# Reading the interface of a minibinder against a DUF7793 protein

A glutamate on a strand, faced by positively charged binder side chains, marks this site on the DUF7793 domain-containing protein of the Solemya velesiana gill symbiont. The site also takes in loops and a helix bearing leucines. All structures and effects on binding here come from computation, not experiment.

Target: METLETGKVRITPEENQYLLFTLYNDGEVTSDDMSDIREYLAQFDGKVSLLVLRESYYSFSSEALLIMTREAGSMINAVAYVDRSPQDKLLSEYAEKTYLRNIPVQSFQSQDEAASWFEQYGPLPSRL

Starting binder, 81 residues: SKDDEIAEIVIEELDEAVEDGGSNSRVWYLFQVLAHAIPNIDNREILEKIEQAVYKVLDSYDDEIVRRKGERILELLEEKQ

The binder's helix 1 lies against target P86, Q87 and L90, helix 2 runs from target D26 to Y94, and helix 4 faces that glutamate, E28. Replacements are always in the binder. Each mutant is made from and compared with the reference, the best design so far.

## Mutant 1

Problem: What do D3V, R26H, E45K and R72I, one in each helix, do to binding?

Solution: They are predicted to strengthen it, and become part of the reference. H26 rests on target Y57 as arginine did, V3 still grazes L90, and K45 stays clear of the target. I72 gains a faint touch on S62. These small shifts do not explain the gain.

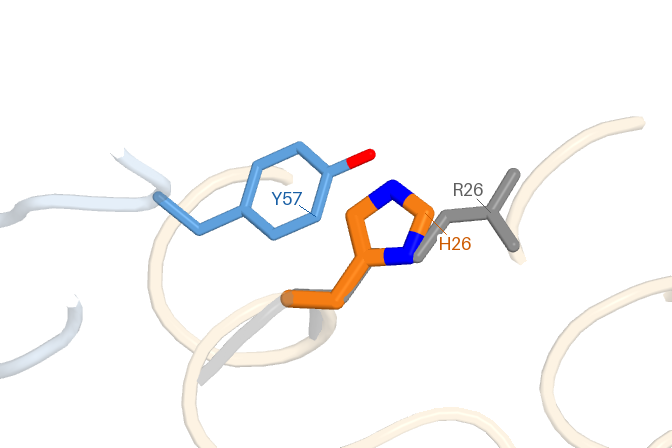
R26H beside target Y57, with the old side chain gray, the new one orange and target residues blue. Dashes in these pictures mark polar contacts in a single prediction; the text goes by what most predictions agree on, which may be fewer bonds.

## Mutant 2

Problem: How does helix 2 fare with Y29S and Q32S?

Solution: Binding is predicted to weaken sharply, and no reliable complex emerges. In the reference, Y29 fits among target Y57, Y58, Q87 and L91 and hydrogen-bonds to D88, while Q32 meets S59, L91 and the F60 backbone. Serines are probably too short to span these gaps.

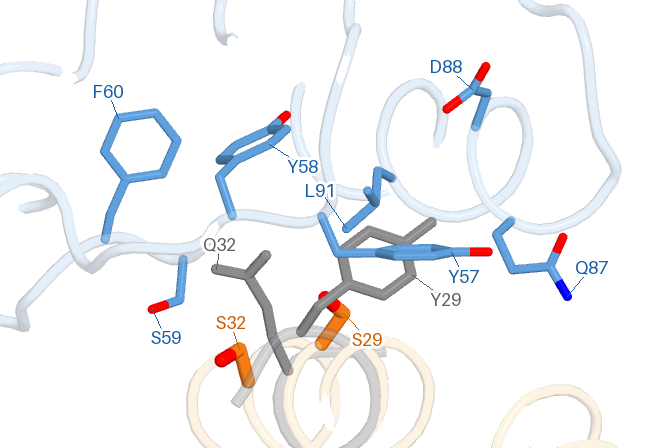
Y29S and Q32S with target Y57, F60, D88 and L91.

## Mutant 3

Problem: What follows from S23N in a loop, Q32M and H36L in helix 2, and I65K in helix 4?

Solution: Predicted binding weakens greatly. The binder's placement is uncertain, so only the old contacts are known: S23 brushes target Y57, Q32 bonds to F60, H36 lies on L91 and Y94, and I65 on E28. No single replacement can be blamed.

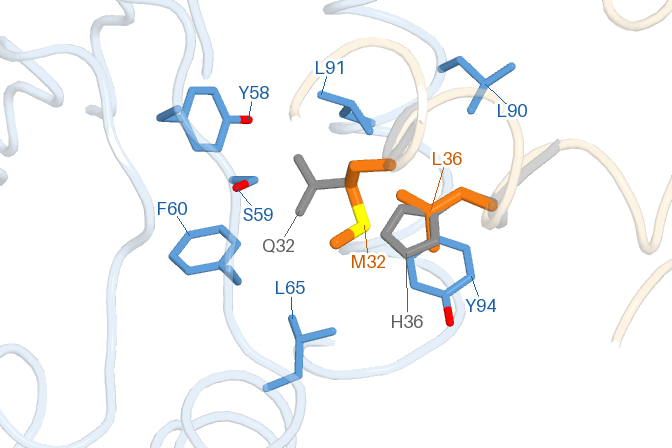
Q32M and H36L overlaid on the reference pose, near target F60, L91 and Y94.

## Mutant 4

Problem: What is the effect of S23L, Y29D, V33A and I65P?

Solution: The mutant is predicted to bind far more weakly, with no dependable pose. Aspartate may bring a repelling charge near target D88, alanine offers less to Q87, L90 and L91 than V33 does, and proline could distort helix 4.

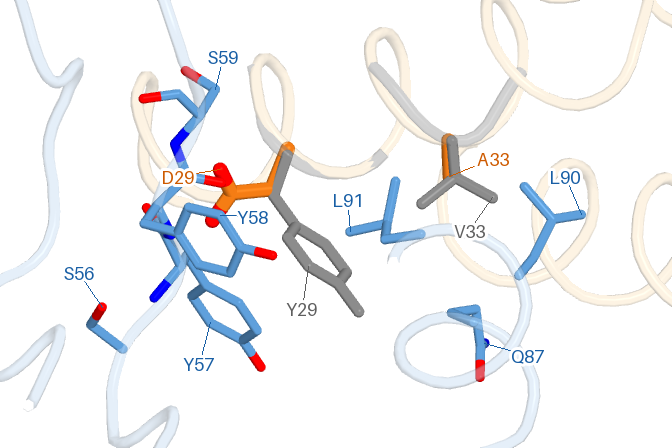
Y29D and V33A overlaid on the reference pose, near target Y57, Q87 and L91.

## Mutant 5

Problem: How do S25A and V33L in helix 2 combine with I65V and K69H in helix 4?

Solution: Together they are predicted to weaken binding. A25 cannot hydrogen-bond to target D26, L33 misses L90, and V65 hardly reaches E28. H69 hydrogen-bonds to E28 but lacks lysine's salt bridge and its bond to the F60 backbone. Binder Y29 also loses its bond to D88.

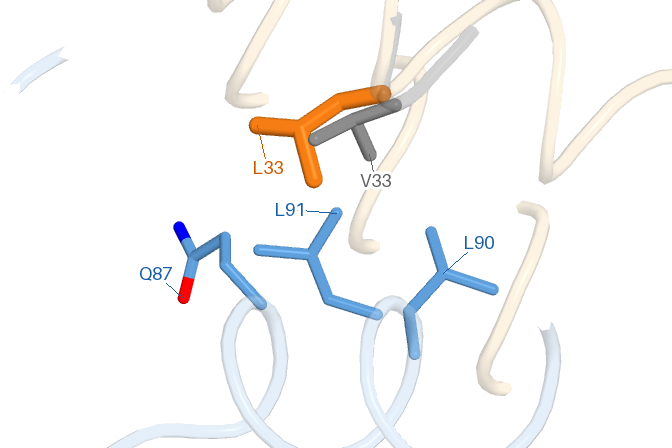
V33L with target Q87, L90 and L91.

## Mutant 6

Problem: What happens with V3Q, S25M, H36F and R68A?

Solution: A large weakening is predicted. Q3 skims target L90 and E93, and F36 keeps histidine's partners. M25 reaches G27 but gives up the D26 hydrogen bond, while A68 forfeits the E28 salt bridge. Those polar losses may be the cost, along with looser packing by binder I6 and Y29.

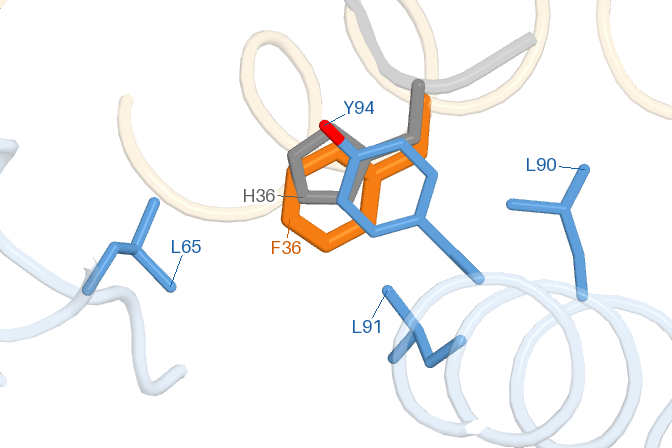
H36F with target L90, L91 and Y94.

## Mutant 7

Problem: Where do S25A, W28Q, Q32N and H36F, all in helix 2, leave binding?

Solution: It is predicted to weaken. Q28 only brushes target G27 and E28, which tryptophan's broad ring covers. The shorter N32 retains S59 but loses L91 and the F60 backbone bond. A25 again lacks the D26 bond, while F36 stays on L91 and Y94.

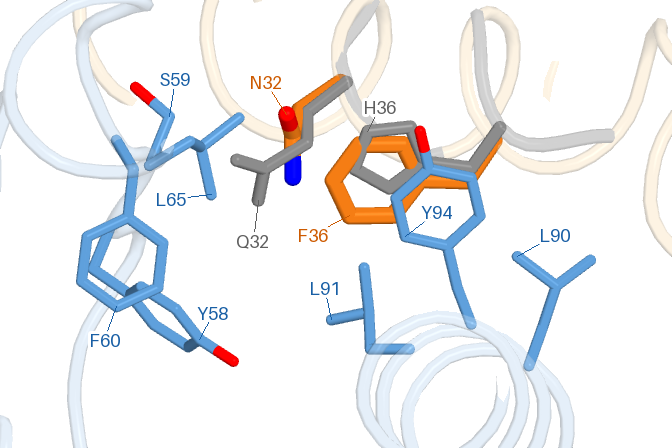
H36F and Q32N with target S59, F60, L91 and Y94.

## Mutant 8

Problem: What comes of the aromatic replacements S25Y, H26W, H36Y and R68Y?

Solution: They are predicted to weaken binding markedly. W26 and Y36 keep their predecessors' partners, but Y25 loses the hydrogen bond to target D26. Y68 trades the E28 salt bridge for a bond to S62, and binder I65 slips off E28. Rings seem poor substitutes beside these acidic residues.

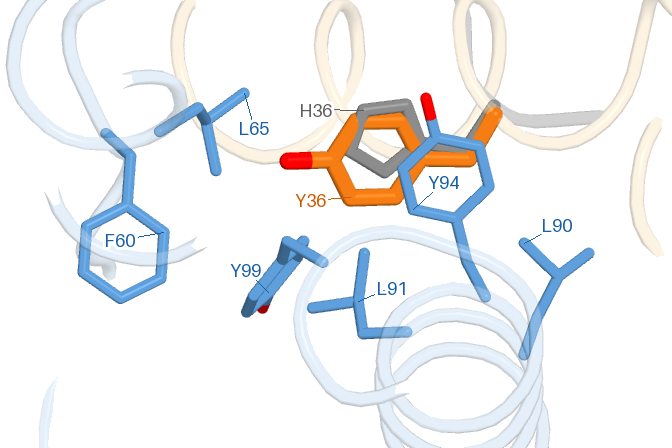
H36Y with target L91, Y94 and Y99.

## Mutant 9

Problem: How does the binder respond to I9L and E13Q in helix 1, with S25P and K69M?

Solution: Predicted binding weakens steeply, leaving the pose unresolved. I9 and E13 normally meet target Q87. Proline lacks the hydroxyl that S25 offers D26, and methionine lacks the charge that K69 offers E28, so either could contribute.

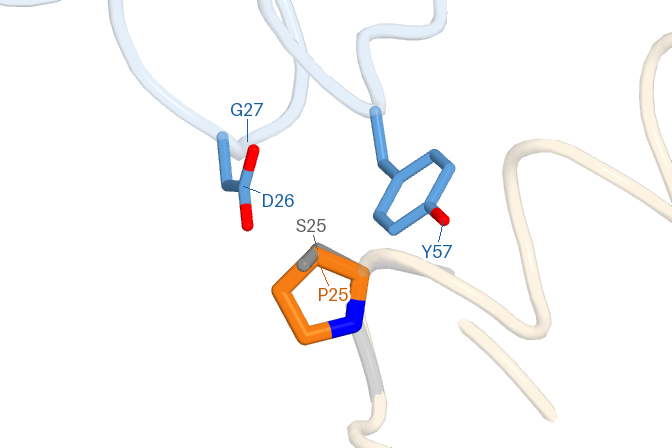
S25P overlaid on the reference pose, near target D26, G27 and Y57.

## Mutant 10

Problem: What do S25V and A37I do in helix 2?

Solution: The pair is predicted to weaken binding severely, and no trustworthy pose results. Valine cannot reproduce serine's bond to target D26. A37 already sits against L90, so isoleucine may crowd it.

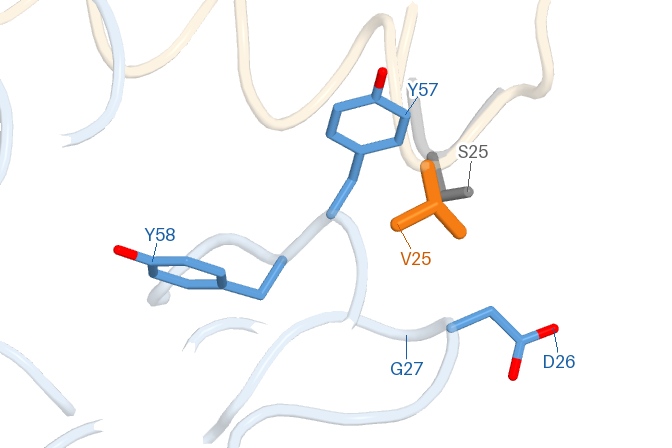
S25V with target D26, G27, Y57 and Y58.

## Mutant 11

Problem: What is the result of V10L in helix 1 and R68K in helix 4?

Solution: Binding is predicted to weaken greatly. L10, like valine, only grazes target Q87. K68 keeps the charge yet loses steady contact with E28, suggesting that arginine's reach matters. Elsewhere, binder S25 loses its D26 bond, I6 leaves Q87 and Y29 leaves Y58.

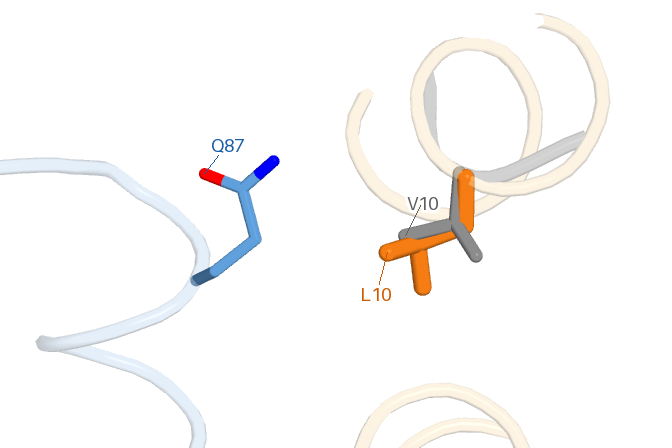
V10L beside target Q87.

## Mutant 12

Problem: How do K2F and I6V affect the grip of helix 1?

Solution: They are predicted to strengthen binding, and this mutant becomes the reference. K2, which pairs with target E93 in the starting design, has no steady partner by this stage. F2 instead lies across P86, K89 and L90, plausibly burying nonpolar surface. V6 keeps isoleucine's contacts, and binder I9 settles onto P86. The two replacements share the credit.

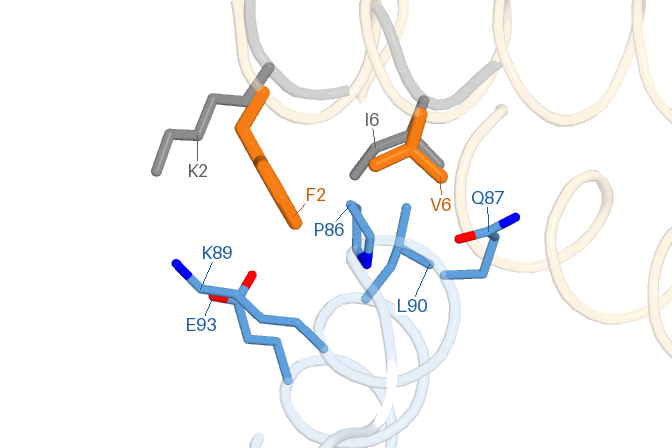
I6V and K2F with target P86, Q87, K89 and L90.

## Mutant 13

Problem: What follows from E13L, S23M, S25F and W28H?

Solution: Much weaker binding is predicted, without a credible pose. L13 and F25 lack the groups that hydrogen-bond to target Q87 and D26, and histidine offers G27 and E28 a smaller ring than tryptophan.

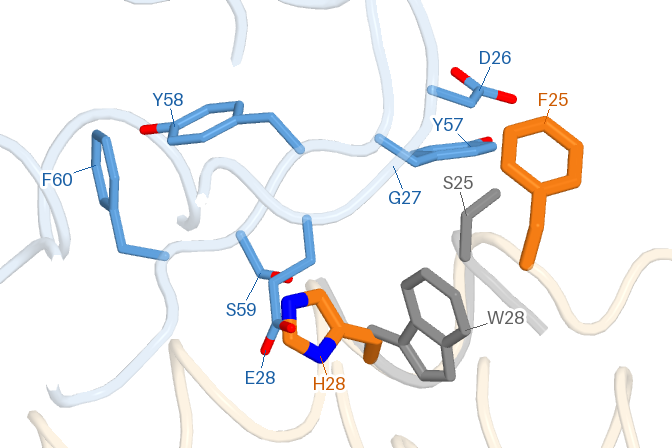
W28H and S25F overlaid on the reference pose, near target D26, G27 and E28.

## Mutant 14

Problem: What do V6I, E13D, S23A and I72V bring?

Solution: They are predicted to weaken binding substantially. D13 loses the hydrogen bond to target Q87, while A23 and V72 lose light touches on Y57 and S62. I6 keeps valine's partners, but binder F2 and I9 both leave P86. The larger residue may hold helix 1 away, though it is not tested alone.

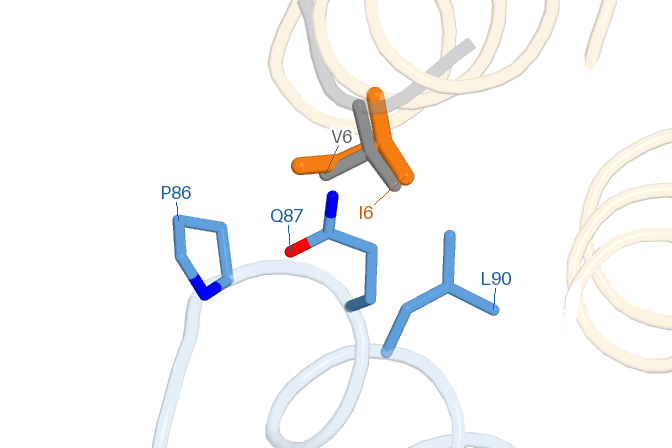
V6I with target P86, Q87 and L90.

## Mutant 15

Problem: What happens when Y29N and V33Y move a tyrosine one turn along helix 2?

Solution: The move is predicted to weaken binding. N29 keeps target Y57 and bonds to the Y58 backbone, but abandons Q87, D88 and L91. Y33 touches Q87 and L91 while missing L90. Binder E13 and S25 also lose their hydrogen bonds, suggesting a wider shift.

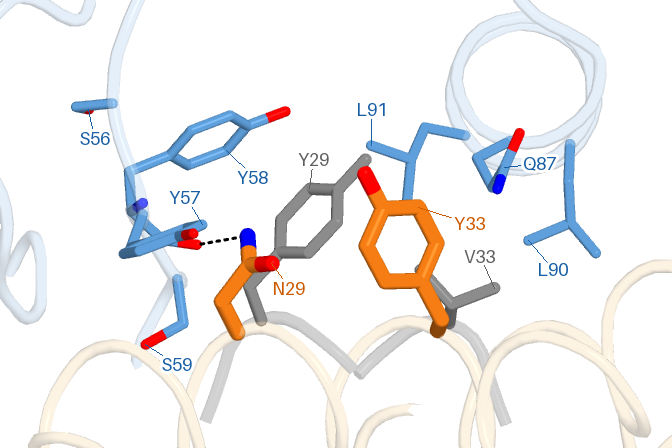
Y29N and V33Y with target Y57, Y58, Q87 and L91.

## Mutant 16

Problem: How do I9Y, Y29F, A37R and I72V fare?

Solution: Binding is predicted to weaken drastically, and the pose is uncertain. F29 lacks the hydroxyl for target D88, while Y9 and R37 may be too bulky against P86 and L90. The hydroxyl's own worth remains unclear.

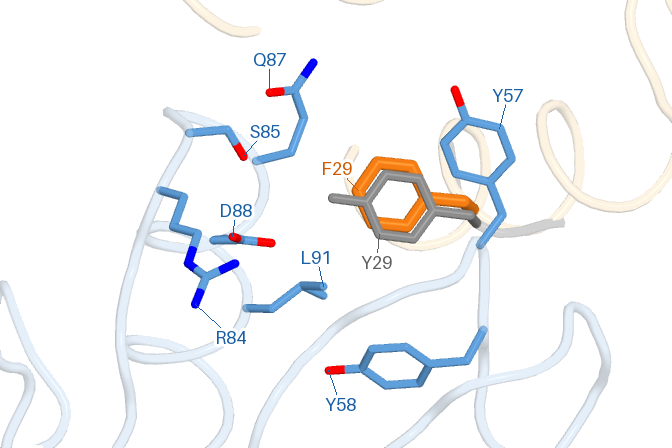
Y29F with target Y57, Y58, D88 and L91.

## Mutant 17

Problem: What is the effect of E13D with Q32M?

Solution: Predicted binding is essentially unchanged, so the reference stays. Here D13 does keep the bond to target Q87. M32 loses glutamine's bonds to the Y58 and F60 backbone but nestles against Y58, S59 and L91, which may compensate. Binder V33 loses L90. Q32M alone is thus an unlikely explanation for mutant 3.

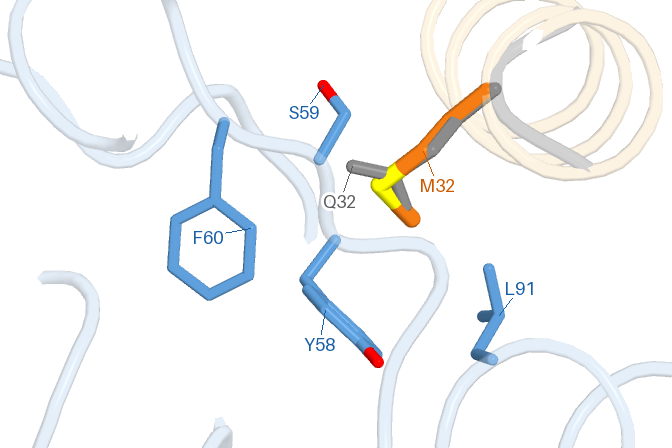
Q32M with target Y58, S59, F60 and L91.

## Mutant 18

Problem: What do V6K, I9V, S25R and I72M do?

Solution: They are predicted to weaken binding heavily, with no settled pose. K6 brings charge toward target P86 and L90, and V9 offers P86 less surface. Arginine could complement D26 but may not fit where serine does.

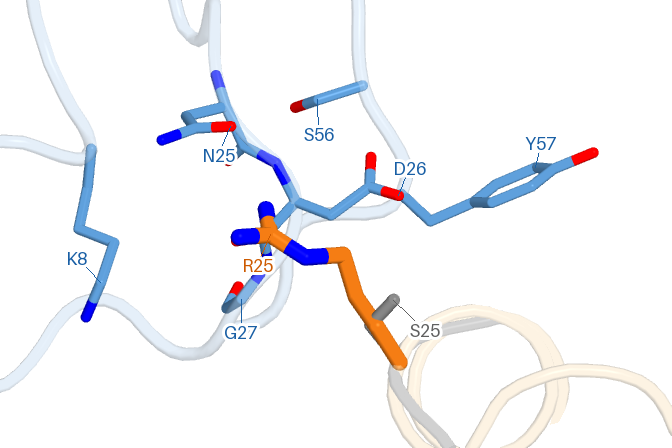
S25R overlaid on the reference pose, near target D26, G27 and Y57.

## What the target wants

The best design is mutant 12, carrying K2F, D3V, I6V, R26H, E45K and R72I. It has a confidently modelled interface and is predicted to bind far more strongly than the start.

Final binder: SFVDEVAEIVIEELDEAVEDGGSNSHVWYLFQVLAHAIPNIDNRKILEKIEQAVYKVLDSYDDEIVRRKGEIILELLEEKQ

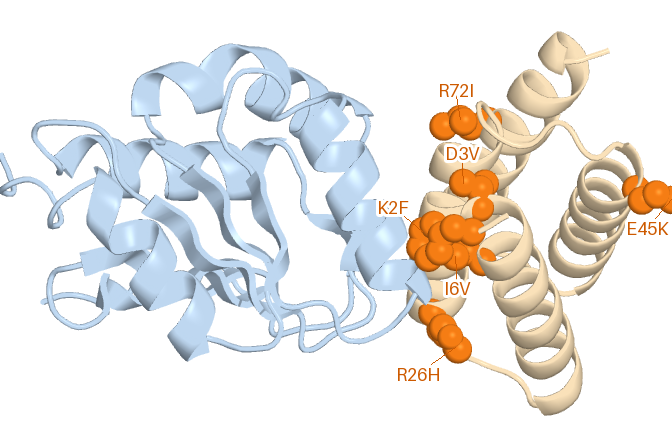
The final complex, with the target pale blue, the binder pale orange and side chains that differ from the start as orange spheres.

Because replacements come in groups, preferences at single positions are inferences. On helix 1, the predictions favor nonpolar F2, V6 and I9 around target P86 and L90, and an acidic residue at 13 for Q87.

On helix 2, they favor S25 bonding to target D26, W28 covering G27 and E28, and Y29 reaching from Y57 to D88 and L91. Position 32 suits a long glutamine or methionine. Compact V33 and A37 suit L90, while H26 and H36 rest on Y57 and Y94. On helix 4, I65, R68 and K69 surround target E28.

The predictions argue against replacing S25 or Y29, shortening 32, enlarging 33 or 37, and giving up the salt bridges to E28, even by exchanging R68 for lysine.